User: The target is a DUF1232 domain-containing protein: MAEIKKFVHHGASQVNQRILEGIHKNLPMLKIEFARIDAPKFPHLVEQLEFLADVIEDFMEGADKDVPLGAVAEAAFALAYVHKQTDLIPDSIPGMGYADDSSVVRCVLMENERILKEYAIRHDLEWDNVTVKP

The starting design is a 66-residue minibinder: GPNSPSEKKEERKLELKFFQSVLKLATEEAEMYQKSDKLSKKEKKQKKKYFDEEIALIEKQIKKLQ

What is the site like?

Reply: The target offers nonpolar helix residues, including I4, F7, A99 and V104, and loops carrying P40 to F42 and P90 to Y98. Its charged residues include K41, D100 and R106. All structures and binding outcomes here are computed, not measured. The starting design, whose placement on the target is uncertain, is the first reference, and any variant that outranks the reference takes its place.

User: How does L14F/F18L fare?

Reply: It ranks lower, so the start remains the reference. The replacements swap a leucine and a phenylalanine in the binder's first helix. Neither design is placed reliably on the target, so contacts cannot explain the difference.

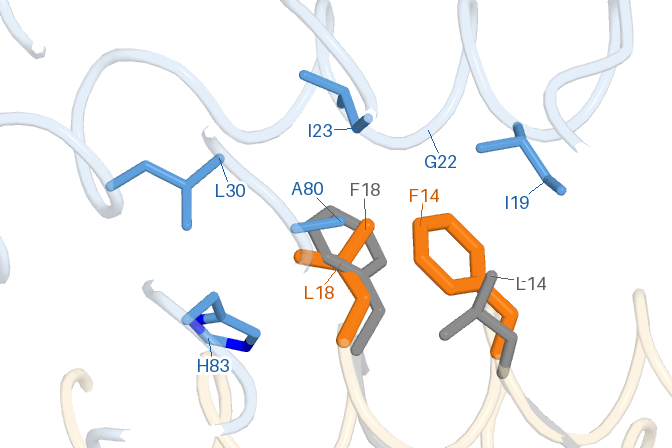
L14F/F18L near target I19, I23, L30 and H83, with the old binder laid onto the new pose, old side chains gray, new ones orange and target residues blue. The close-ups each come from a single predicted structure, whose polar contacts are dashed; the text follows the consensus of the predictions, so the two can differ.

User: What about S21G/F51Y?

Reply: This is a far better predicted binder and becomes the reference. The binder now has a defined position, with G21 in its first helix grazing target I4, and Y51 in its second lightly touching target F42 and P134. Removing the serine side chain may let the first helix sit closer, but neither replacement is tested alone.

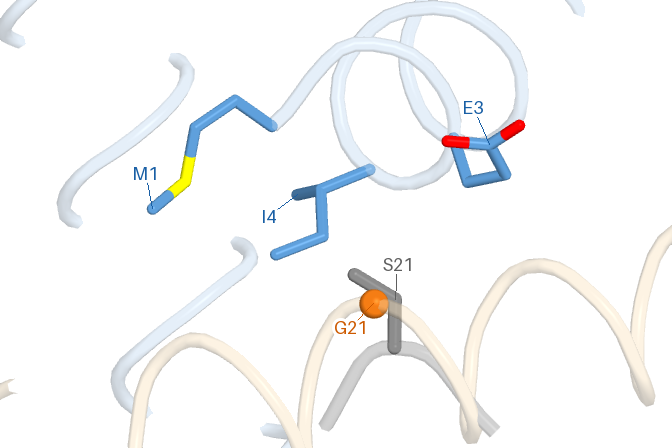
S21G beside target M1, E3 and I4.

User: What does E53Y/L57W do?

Reply: It is predicted to impair binding severely. In the reference's second helix, E53 forms a salt bridge with target K41, and L57 brushes the target loop from G95 to G97. The variant has no dependable placement. Lost charge pairing, an oversized tryptophan against the loop, or both could be responsible.

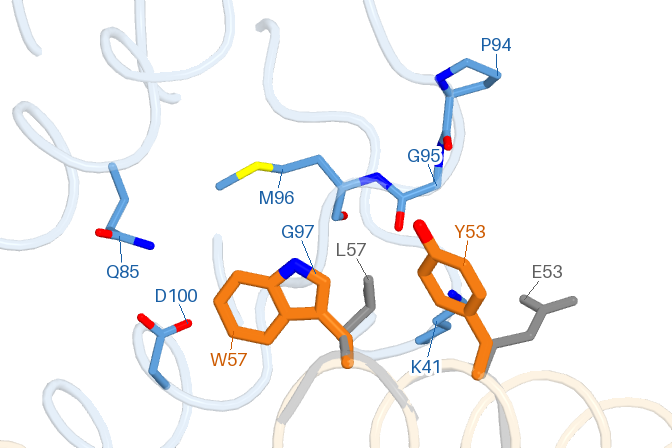
E53Y/L57W laid onto the earlier pose, near target K41, G95, M96 and G97.

User: And F18M/E29Y, in the first helix?

Reply: That variant ranks far lower. Binder F18 ordinarily nestles among target I4, F7, Y81, D100 and V104, while E29 pairs with target R106 and rests against P134. With both replaced, the binding arrangement becomes uncertain, and the cost of losing the ring cannot be separated from that of losing the charge.

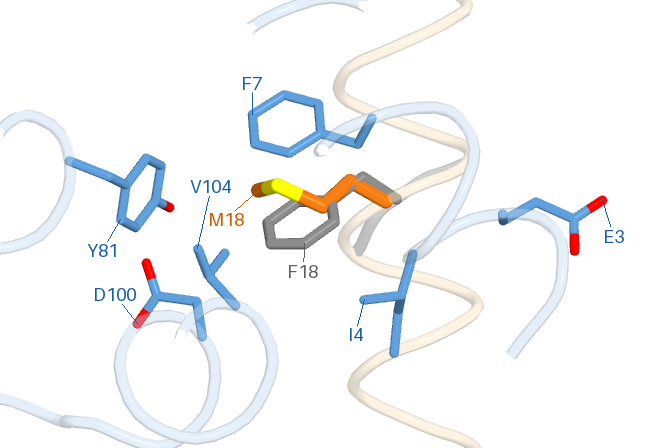
F18M laid onto the earlier pose, among target I4, F7, Y81, D100 and V104.

User: What happens with F18K alone?

Reply: It is predicted to be very harmful. The binder no longer settles in a clear position. Lysine puts a flexible, charged chain where phenylalanine fills a largely nonpolar pocket, and nearby target D100 apparently cannot compensate.

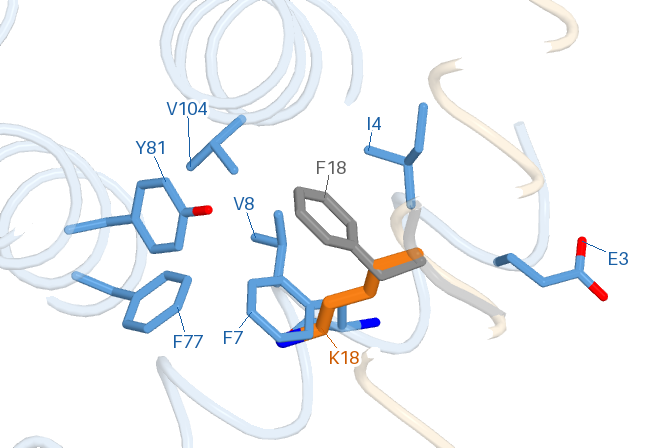
F18K laid onto the earlier pose, near target I4, F7, Y81 and V104.

User: How does E53K compare?

Reply: It is a much poorer predicted binder. The salt bridge to target K41 disappears, and the new lysine only skims target I93. Binder Y50 also loses target P40, and binder E54 stops packing against target K41 and G97. Repulsion between the lysines plausibly unsettles this stretch of the second helix.

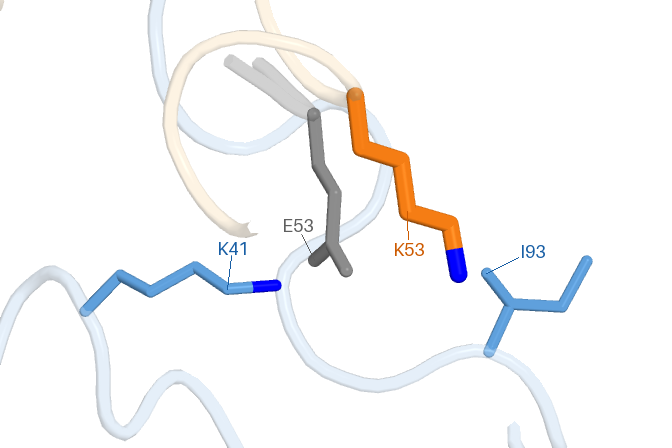
E53K with target K41 and I93.

User: What is the effect of R12G?

Reply: It ranks lower. Neither arginine nor glycine keeps a steady contact with the target here, so the interface offers no explanation. Glycine's flexibility may destabilize this part of the first helix.

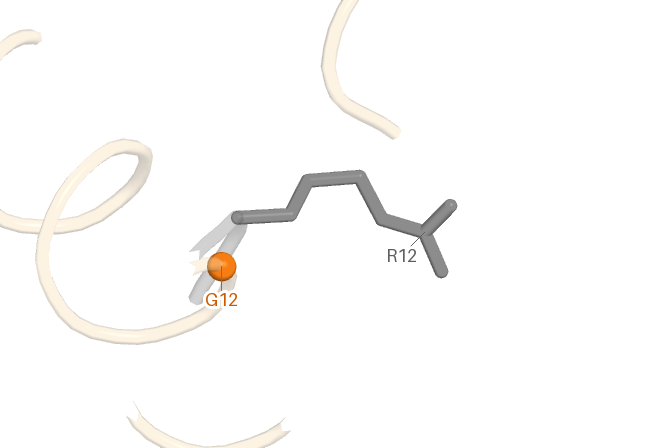
R12G, with no target residue close enough to be drawn.

User: And G21N?

Reply: Predicted binding is greatly impaired. Binder G21 lies just within reach of target I4, and with asparagine there the complex is poorly defined. This suggests little room for a polar side chain, consistent with the gain when serine gives way to glycine in S21G/F51Y.

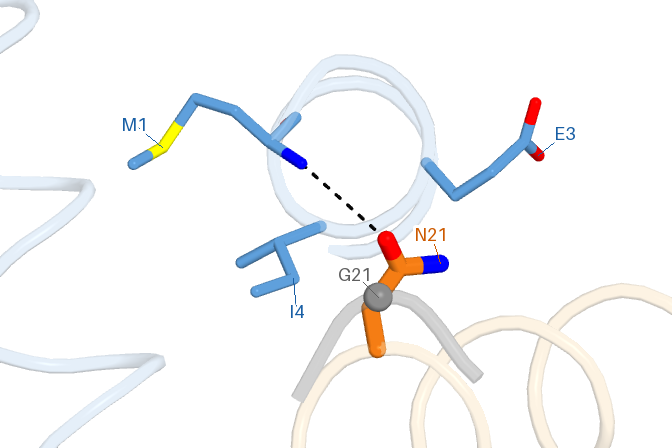
G21N beside target M1, E3 and I4.

User: Where does F18V rank?

Reply: Far below the reference, and with no trustworthy placement. Valine is nonpolar but short, and probably cannot span the pocket formed by target I4, F7, Y81 and V104 as phenylalanine does. Hydrophobicity alone seems insufficient.

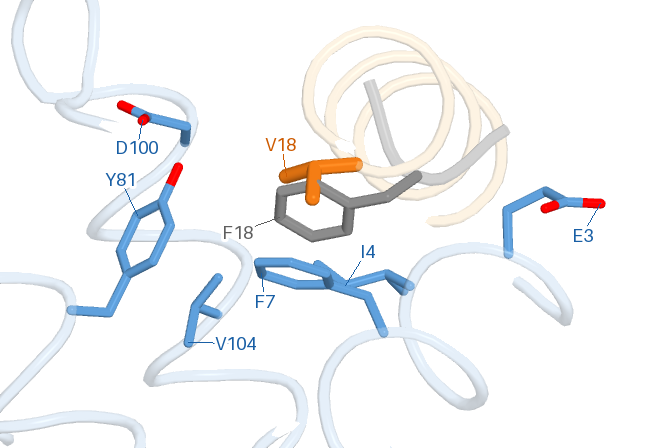
F18V among target I4, F7, Y81, D100 and V104.

User: What about L57I?

Reply: It is predicted to improve binding, and joins S21G/F51Y in the reference. Where leucine only brushes the target loop, isoleucine packs against M96 and G97. The two side chains are the same size, so branching closer to the backbone likely suits the loop's shape.

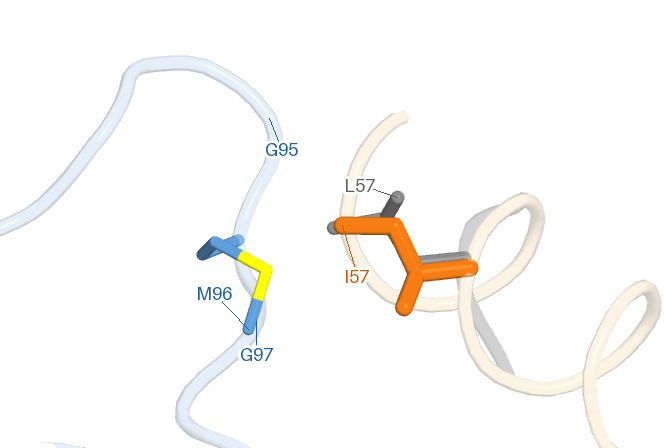
L57I beside target G95, M96 and G97.

User: How does E53D/I57V do?

Reply: It ranks much lower. Each replacement keeps the chemistry but removes a carbon, and the binder's position becomes unclear. Aspartate may reach target K41 less easily, or valine may fall short of target M96 and G97.

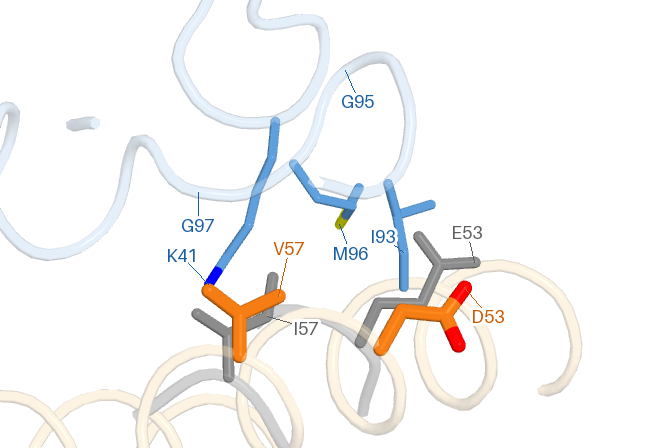
E53D/I57V near target K41, I93, M96 and G97.

User: And F18M/F19L?

Reply: The pair is predicted to be strongly harmful. Binder M18 retains target I4, F7 and Y81 but loses D100 and V104, while L19 touches target D100 as F19 does. The binder shifts: its E15 meets target F7 and its Q61 hydrogen-bonds to target D100, but its E29 loses the salt bridge to target R106, and its Y50 and E54 lose packing on target P40 and K41. An underfilled pocket would fit the other results at position 18, though F19L may contribute.

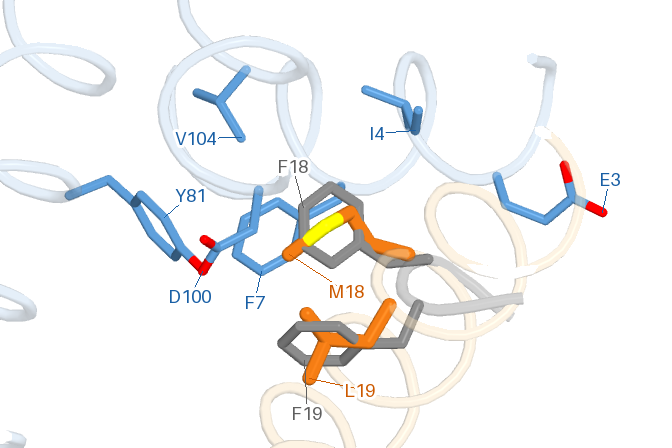
F18M/F19L among target I4, F7, Y81, D100 and V104.

User: What does L14D/V22I give?

Reply: A far poorer predicted binder. In the reference's first helix, L14 lies against target K6, F7 and H10, and V22 against target I4, A99 and D100. The variant lacks a reliable docking position. Aspartate may sacrifice nonpolar packing, and isoleucine may crowd a space that suits valine.

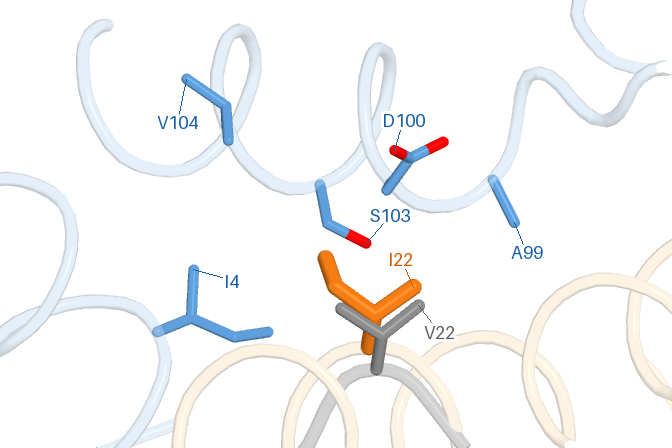
V22I laid onto the earlier pose, near target I4, A99 and D100.

User: How about V22F/E54L?

Reply: This is expected to impair binding heavily. Binder E54, in the second helix, forms a salt bridge with target K41 and hydrogen bonds to the backbone of target Y98 and A99. Leucine's side chain can do neither, and phenylalanine may be too bulky at position 22. No clear complex emerges, and either replacement could be the cause.

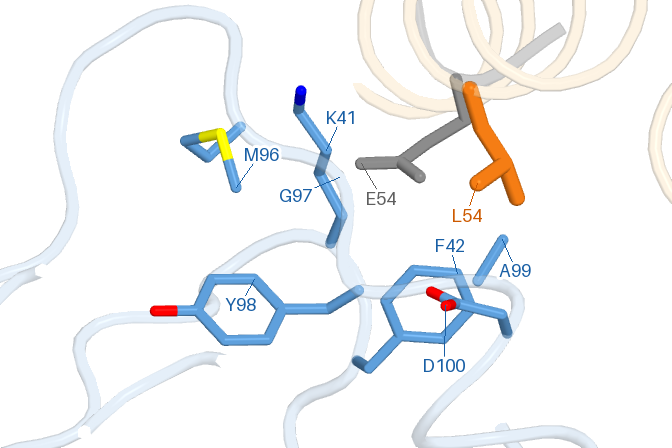
E54L laid onto the earlier pose, near target K41, F42, Y98 and A99.

User: What comes of L25P/Y33F?

Reply: It falls far down the ranking. In the reference, binder L25 rests on target M1 and Y33 grazes target P134, whereas the variant cannot be placed with confidence. Proline likely disrupts the first helix, although the lost tyrosine hydroxyl may also matter.

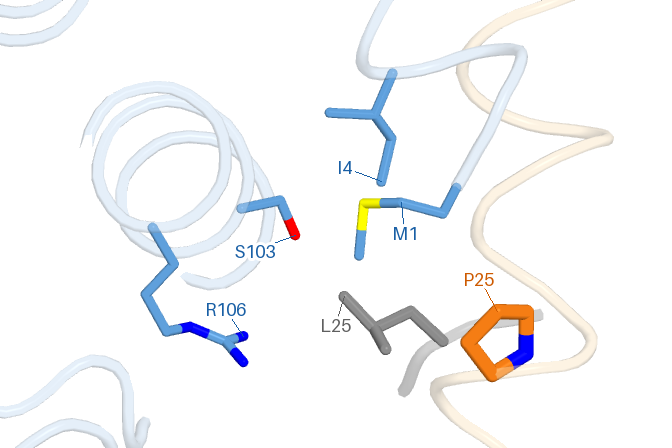
L25P laid onto the earlier pose, near target M1, I4, S103 and R106.

User: And E15L/A26V?

Reply: It is predicted to be helpful and becomes the reference. Neither original residue has a steady target contact, but L15 packs against target F7, P90 and I93, and V26 against target A99. Binder E11, L25 and Q61 also gain target P90, S103 and P94 respectively, while L14 loses target K6. A longer nonpolar face on the first helix probably explains the gain, though each replacement's share is unknown.

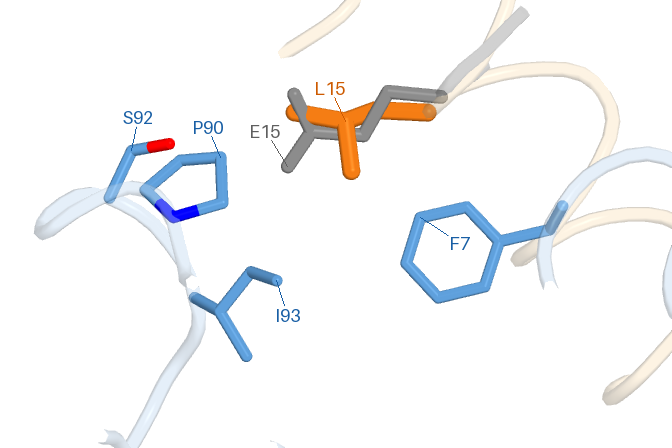
E15L beside target F7, P90, S92 and I93.

User: Which design ranks highest overall?

Reply: The one carrying E15L/S21G/A26V/F51Y/L57I, which ranks far above the start and has a confidently predicted interface: GPNSPSEKKEERKLLLKFFQGVLKLVTEEAEMYQKSDKLSKKEKKQKKKYYDEEIAIIEKQIKKLQ

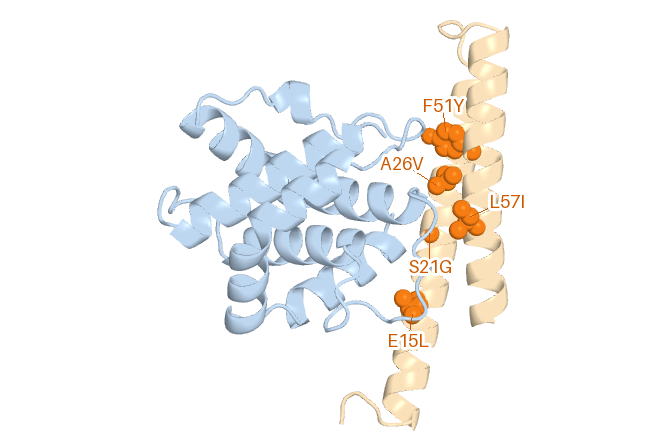
The whole final complex, with the target pale blue, the binder pale orange and side chains that differ from the start as orange spheres.

User: What does this target want from a binder?

Reply: The predictions favor a nonpolar face on the binder's first helix, centered on aromatic F18 in the pocket of target I4, F7, Y81 and V104. Binder L14, L15, F19, V22, L25 and V26 extend that face, tiny G21 appears to allow a close approach, and E29 pairs with target R106. On the second helix, they favor glutamates at 53 and 54 for target K41, with E54 also bonding to the target backbone, and isoleucine at 57 against target M96.

They disfavor lysine or valine at 18, asparagine at 21, a positive charge at 53 and glycine at 12. Paired replacements also argue, less directly, against extra bulk at 22, proline at 25, shorter side chains at 53 and 57, and removing the acids at 29 or 54.